# Shaping a minibinder against a DUF1795 protein

An arginine juts from a helix of the target, a DUF1795 domain-containing protein from Paenibacillus, placing a positive charge beside a stretch of nonpolar side chains. A 68-residue minibinder meets this surface with its first and third helices.

Target sequence: MKYADEKIIAMIFGGVKEEQEKDRKEEDSPSPSLEGMTLHVQGERHQFARRFIPGGEASIVLSQAFTVMDEGTARLKYPAERRPKLIFTNEQTSINVAFQQTGFEIEADDVEEFSGTMLAVLKRSQPAARWFQEGMREVGGKQVAFFAYLTPALDCNLYNLMLIAELNGRAIACTFNCMEEEMDDWKKLGEAMLTSIKWHLPEKEGDR

Starting binder: NLLLITFFVITRIALKLISFKFSKRGGRDKPPEERKAAVRKEAERIAKNLTPEERKVLDLAVEEVIKN

Backbone model:
């Protein structure tokens, strides 16, 4: 039951379409994506659709079952003063996708060094963390840093995906997390959601 | 569960210093020793009002930024 959609997810990333191959593609769009799919995960129905982040600078494909975490819940689960202001979460608040505009200025060419330095600090500050992936990849036409790691928490281990990008001259972070016990159902979906990001900013022409 | 974001908050202190490295104030176009001095001075400014845990992260960030 909990693995009912693994074959469909593998088909999406393996280049095989099932529901979107009626007669032809609607446009010159690329390979199959999570957008528009309905999947059953952990006994719940999830319909995936693109959502625009407030301000319209980016969009991401998320389950429509996700809602913005209310401030009361956010303060309880993320007691730090500088928690992300935008957290999408499921009903149980166990699956989270957060966006944070950091306000820190960087250039696109600096993302690799910026993120590599940050990663070195993270590894030293969190020696109990277990790292699965690290490096650069292309998302929405931008080179972004992408990390996958597992950290201990009070009563569980947390699986984390972190995406770091330059957007409009500033560093942004998008994170996915779930409990270790949810990874079989959500790890690949979390990666699919984060890599679905598209950037929607007006072009800047030599003006900083 | 209450620690879901602490990891990210701690990294914001490091990110502040790391982003400084890439700025003109951080001496991006200056000789290495001048860049290191600027980073150390900025770290002293950031260190005001930090908790002991935040201070440890800042110290690690200084070490990593100064390597290059």
């Amino acid at each position: 039951m909990k693995y009912a959609d693994e074959k469909i997810i593998a088909m999406i990333f393996g280049g095989v379409k099932e529901e979107q191959e009626k007669d032809r593609k609607e446009e010159d769009s690329p390979s199959p994506s999570l957008e528009g799919m309905t999947l059953h995960v952990q006994g719940e129905r999830h319909q995936f659709a693109r959502r625009f982040i407030p301000g319209g600078e980016a969009s991401i494909v998320l389950s429509q079952a996700f809602t913005v975490m209310d401030e009361g819940t956010a303060r309880l689960k993320y007691p730090a003063e500088r928690r992300p202001k935008l957290i999408f979460t499921n009903e149980q608040t166990s699956i989270n996708v957060a966006f944070q505009q950091t306000g820190f200025e960087i250039e696109a060419d600096d993302v690799e060094e910026f993120s590599g330095t940050m990663l070195a600090v993270l590894k030293r500050s969190q020696p109990a963390a277990r790292w699965f992936q690290e490096g650069m990849r292309e998302v929405g036409g931008k080179q972004v840093a992408f990390f996958a790691y597992l950290t201990p928490a009070l009563d569980c281990n947390l699986y984390n995906l972190m995406l770091i990008a330059e957007l409009n001259g500033r560093a942004i972070a998008c994170t996915f997390n779930c409990m270790e016990e949810e990874m079989d159902d959500w790890k690949k979906l979390g990666e699919a959601m984060l890599t679905s990001i598209k950037w929607h900013l007006p072009e800047k022409e030599g003006d900083r | 569960n209450l620690l879901l974001i602490t990891f990210f908050v701690i990294t914001r202190i490091a990110l502040k210093l790391i982003s400084f490295k890439f700025s003109k104030r951080g001496g991006r176009d200056k000789p290495p020793e001048e860049r290191k001095a600027a980073v150390r001075k900025e770290a002293e400014r950031i260190a005001k009002n930090l908790t002991p845990e935040e201070r440890k992260v800042l110290d690690l960030a200084v070490e990593e930024v100064i390597k290059n």

Nothing here comes from an experiment: the structures and all effects on binding are computed. Each round makes its swaps in the baseline, the best design up to that point.

## Along the binder's first and third helices

Q: Round 1 tries Leu3→Phe/Ser19→Gln. Is it worth making?

A: Probably not; binding is predicted to fall. In the binder's first helix, Leu3 rests on target Ala153, whereas Phe3 lies against target Lys77 and Leu158. Position 19 touches target Phe104 either way. Elsewhere, binder Arg12 loses its hydrogen bond to the backbone of target Thr102, and binder Arg28 its salt bridge to target Asp110. Neither swap can be blamed alone, and the starting design remains the baseline.

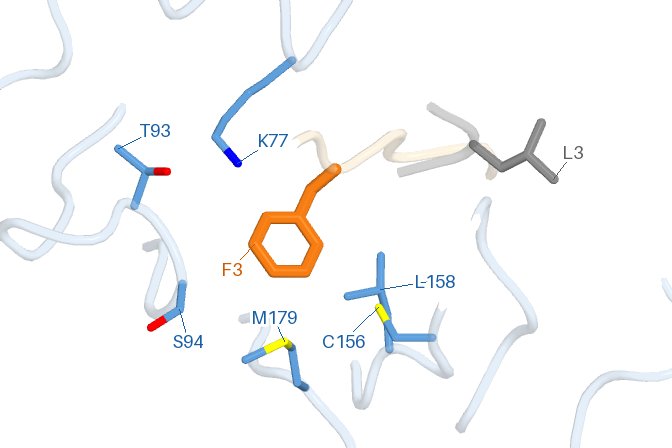
Leu3→Phe, with the old binder laid onto the new pose, the old side chain gray, the new one orange, and target residues including Lys77, Cys156 and Leu158 blue. Throughout, dashed lines are the polar contacts of just the one model drawn; only those that persist from model to model count as bonds in the text.

Q: How would you summarise the effect of Leu60→Gln in round 2?

A: Reduced predicted binding. Leu60, in the binder's third helix, leans on target Arg124 and Ser125, while glutamine keeps only Arg124. The same Arg12 and Arg28 links disappear, although new contacts form elsewhere. A polar amide may suit this spot less well than a hydrocarbon. Leu60 stays.

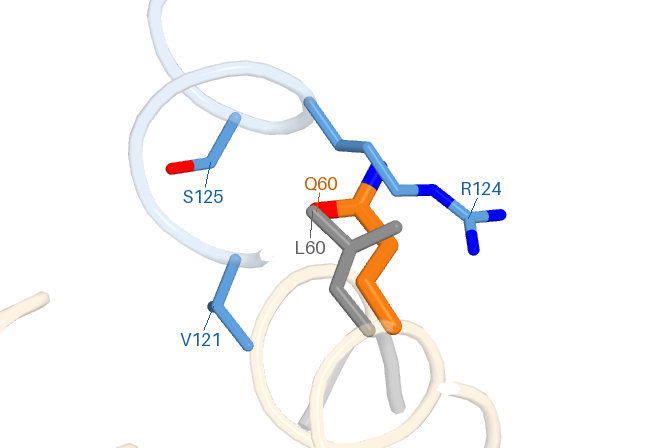
Leu60→Gln beside target Val121, Arg124 and Ser125.

Q: Is round 3, Ile10→Gln/Leu60→Ile, beneficial, detrimental or neutral?

A: Beneficial, by prediction. Binder Ile10 has no steady partner, but Gln10 hydrogen-bonds to target Gln126. Ile60 keeps leucine's contacts and adds target Val121. The pose shifts, and binder Arg12 again loses its bond to Thr102, so that loss need not sink a design. Either swap could supply the gain, and both enter the baseline.

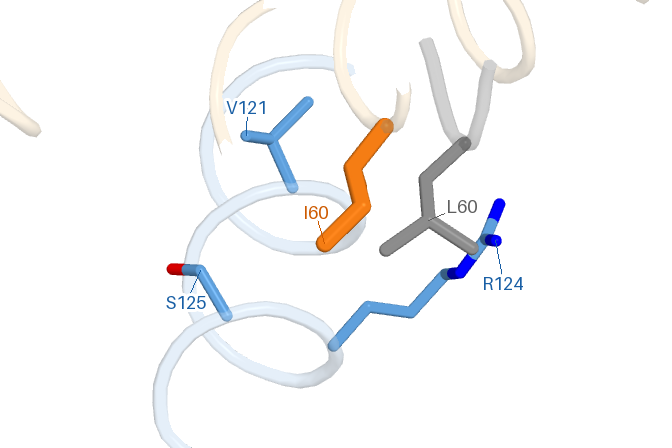
Leu60→Ile beside target Val121, Arg124 and Ser125.

## The first helix's aromatic rings

Q: Round 4 tests Phe8→Tyr. True or false: it would impair recognition of the target.

A: True; recognition is predicted to suffer. Binder Phe8 nestles among target Tyr78, Pro84 and Ala98. Tyrosine trades Ala98 for target Thr175, to which it hydrogen-bonds. That bond may not repay the cost of taking a hydroxyl out of water. The swap is dropped.

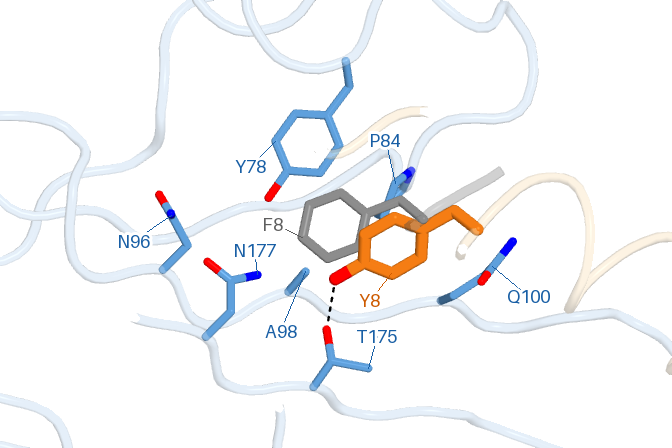
Phe8→Tyr among target residues including Tyr78, Pro84, Ala98 and Thr175.

Q: Does Phe20→Tyr, in round 5, enhance affinity over the baseline?

A: No, predicted affinity is diminished. Binder Phe20 lies against Phe104 in a target loop, while tyrosine finds no lasting partner. Losing this contact between rings probably explains the decline. Phe20 stays.

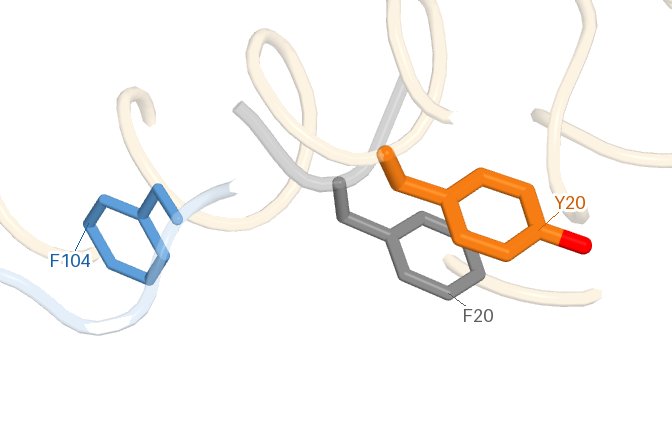
Phe20→Tyr near target Phe104.

## Around target Arg124 and Tyr78

Q: Does Glu64→Ala, in round 6, leave binding unchanged?

A: No, computed binding goes down sharply. Glu64, in the binder's third helix, touches target Ala120 and Val121 and forms a salt bridge with Arg124. Alanine keeps the nonpolar neighbours but loses the arginine, which now has the binder's positive Lys67 close by. The negative charge seems important, and Glu64 is retained.

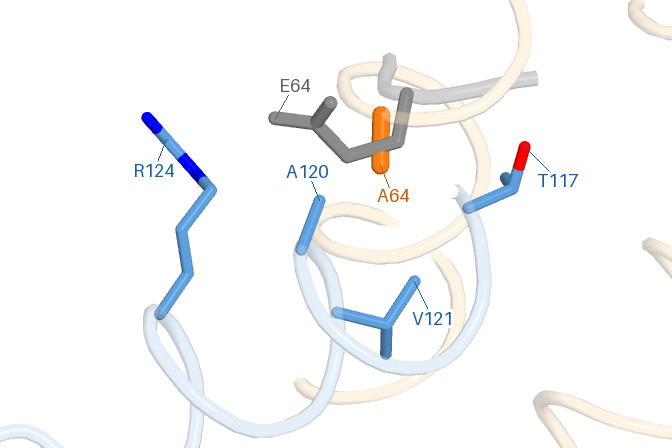
Glu64→Ala beside target Thr117, Ala120, Val121 and Arg124.

Q: Round 7 tries Ile5→Ala. Is it worth making?

A: Probably, yes; a gain in binding is predicted. Ile5, early in the first helix, touches target Lys77, Tyr78 and Pro79, while alanine touches only Tyr78. However, binder Leu3 and Phe7 now reach target Leu158, and binder Leu4 reaches target Asn177. A smaller side chain may let its neighbours settle closer. Ala5 joins the baseline.

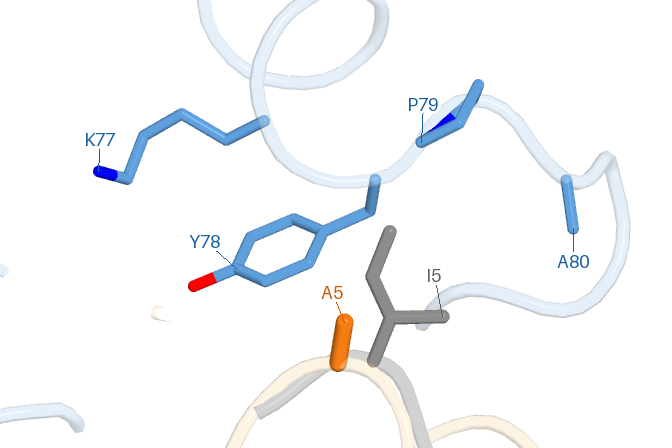
Ile5→Ala beside target Lys77, Tyr78, Pro79 and Ala80.

Q: Round 8 makes Phe8→Tyr on this new baseline. How would you summarise its effect?

A: Predicted binding is essentially unaltered. Both rings contact target Tyr78, Pro84, Ile87 and Ala98, and the hydroxyl makes no bond to the target. Compared with round 4, this suggests that a swap's cost depends on its surroundings. Phe8 stays.

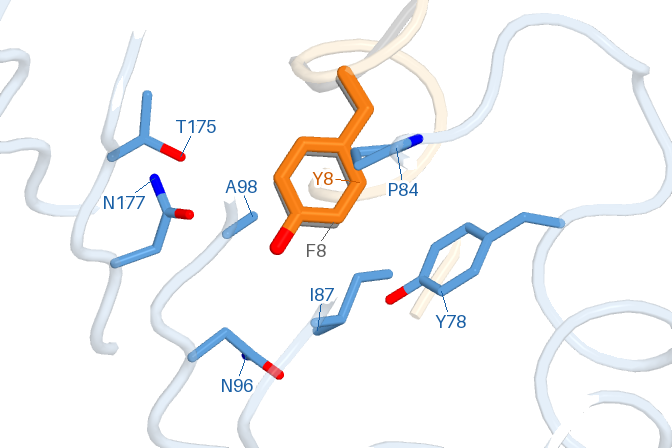
Phe8→Tyr among target residues including Tyr78, Pro84, Ile87 and Ala98.

## The binder's second helix

Q: Is round 9, Lys48→Met, beneficial, detrimental or neutral?

A: Detrimental, by prediction. Neither side chain steadily touches the target, so direct contacts do not explain the result. The pose shifts: binder Phe7 leaves target Leu158 and Asn160 for Met118 and Leu122, and binder Leu4 loses target Asn177. The effect may travel through the binder's own fold. Lys48 is kept.

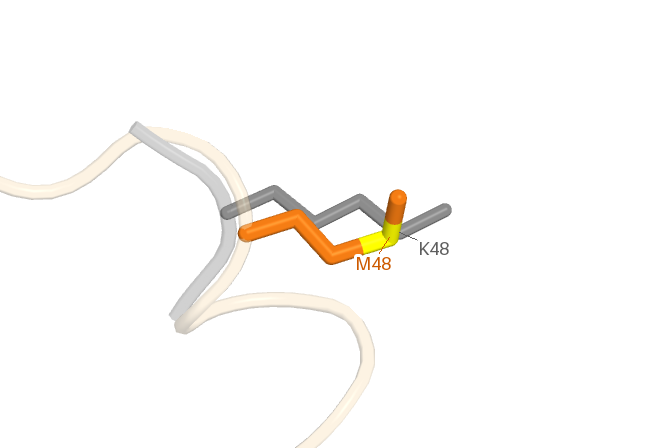
Lys48→Met, with the old binder laid onto the new pose and no target residue near enough to draw.

## Facing the target's helix and its neighbours

Q: Round 10 tests Leu15→Val/Glu64→Gly. True or false: it would impair recognition.

A: True; predicted recognition is badly impaired. Leu15, in the first helix, fits among target Gln100, Phe114, Met118 and Ala173, whereas the shorter valine meets only Phe104 in a shifted pose. Gly64 merely grazes the target and cannot form the salt bridge. Both losses plausibly matter, but their shares cannot be separated. Both swaps are discarded.

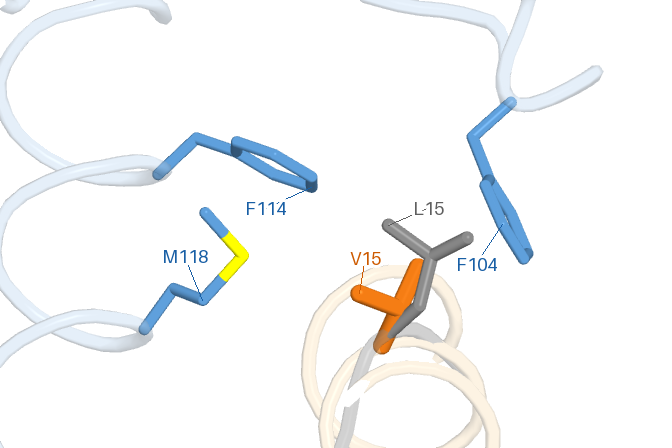
Leu15→Val near target Phe104, Phe114 and Met118, with the old binder laid onto the new pose.

Q: Does Leu15→Asn, in round 11, enhance affinity over the baseline?

A: No, modelled affinity is greatly diminished. Asparagine gives up leucine's partners and touches only target Thr102, to which binder Ser19 loses its hydrogen bond. This largely nonpolar pocket appears poorly suited to a small amide. Leu15 stays.

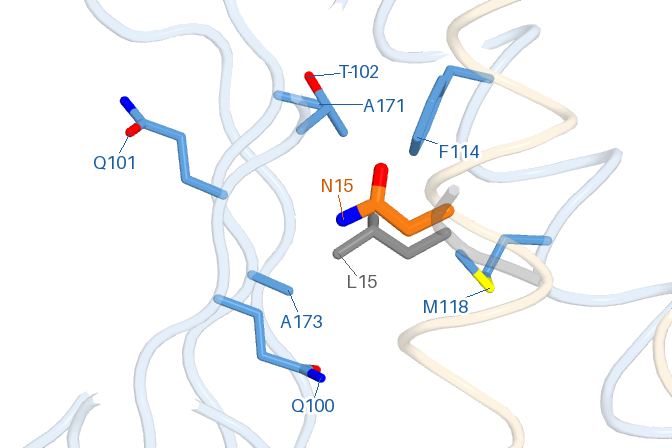
Leu15→Asn among target residues including Gln100, Thr102, Phe114, Met118 and Ala173.

Q: Does Ala5→Leu/Glu64→Arg, in round 12, leave binding unchanged?

A: No, expected binding drops steeply. The pose shifts, and Leu5 only brushes target Tyr78, where alanine sat, and Ala80. Arg64 lies along target Gly116, Thr117 and Ala120 and hydrogen-bonds to the Gly116 backbone, but the bridge to Arg124 is gone. Harm from reversing the charge would agree with round 6, though bulk at position 5 may contribute. The baseline stands.

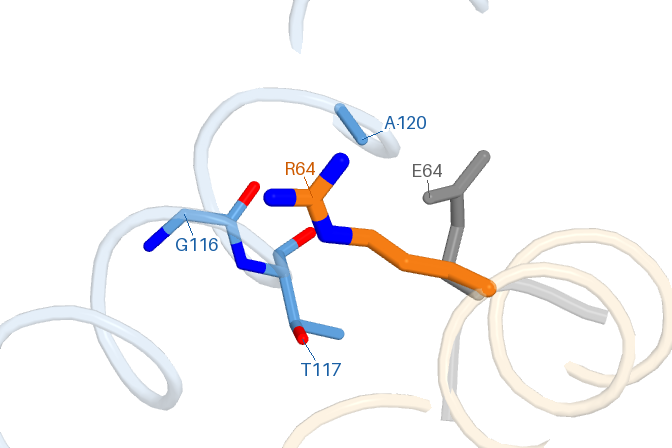
Glu64→Arg beside target Gly116, Thr117 and Ala120, with the old binder laid onto the new pose.

Q: Round 13 tries Gln10→Leu. Is it worth making?

A: Probably not; a large fall in binding is predicted. Leucine's side chain cannot make glutamine's hydrogen bond to target Gln126 and hardly reaches that residue. Binder Leu3 and Phe7 also lose target Leu158. The polar pairing may help hold the first helix in register, and Gln10 remains.

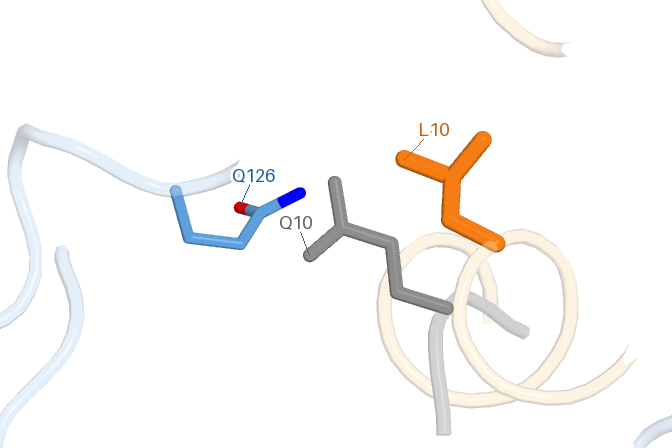
Gln10→Leu beside target Gln126.

Q: How would you summarise the effect of Ala14→Gly in round 14?

A: Greatly reduced predicted binding. Ala14, midway along the first helix, rests on target Met118. Glycine loses that contact and only skims target Tyr78 in a shifted pose, while binder Leu3 and Ala5 lose their partners. Glycine's flexibility may also weaken the helix. The swap is dropped.

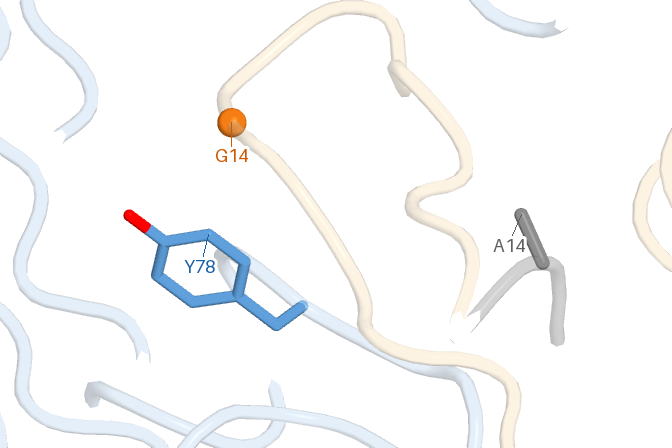
Ala14→Gly near target Tyr78, with the old binder laid onto the new pose.

Q: Is round 15, Ala14→Leu, beneficial, detrimental or neutral?

A: Beneficial, by prediction. Leucine keeps target Met118 and extends to Val121 and Leu122. Covering more of this nonpolar face apparently outweighs binder Leu15 losing Met118 and binder Ser19 losing its bond to target Thr102. Leu14 is carried forward.

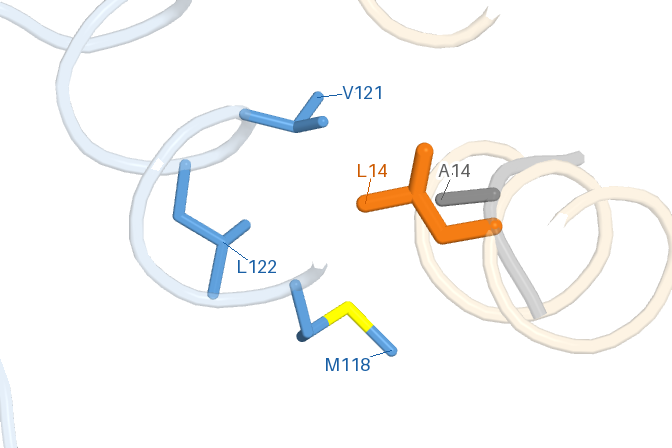
Ala14→Leu against target Met118, Val121 and Leu122.

## The whole interface

The best design is Ile5→Ala/Ile10→Gln/Ala14→Leu/Leu60→Ile. It is predicted to bind far better than the start, and its interface is modelled with confidence.

Final binder: NLLLATFFVQTRILLKLISFKFSKRGGRDKPPEERKAAVRKEAERIAKNLTPEERKVLDIAVEEVIKN

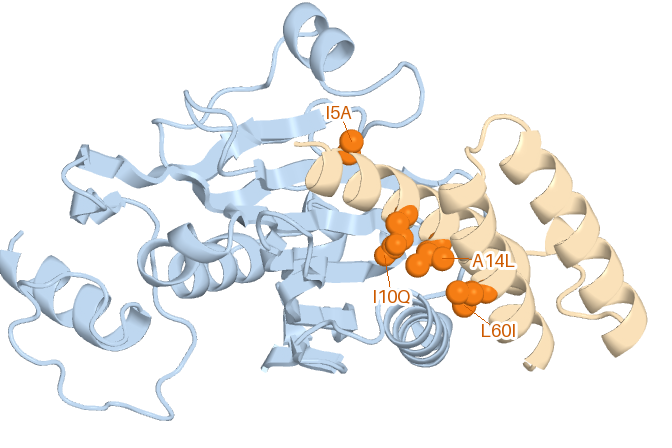
The final complex, with the target pale blue, the binder pale orange, and side chains that differ from the start as orange spheres.

The predictions favor a largely nonpolar first helix, with binder Leu14 across target Met118, Val121 and Leu122, and binder Leu15 beside target Phe114 and Ala173. Phenylalanine suits binder positions 8 and 20, and a small alanine suits position 5. They also favor specific polar pairs: binder Gln10 with target Gln126, and binder Glu64 with target Arg124, alongside a hydrophobic residue at binder position 60.

On the binder, they argue against removing or reversing the charge at 64, and against glycine at 14, leucine at 10, or an amide at 15 or 60. Tyrosine offers no predicted gain at 8 and a loss at 20, and even Lys48, which has no steady partner on the target, fares better than methionine.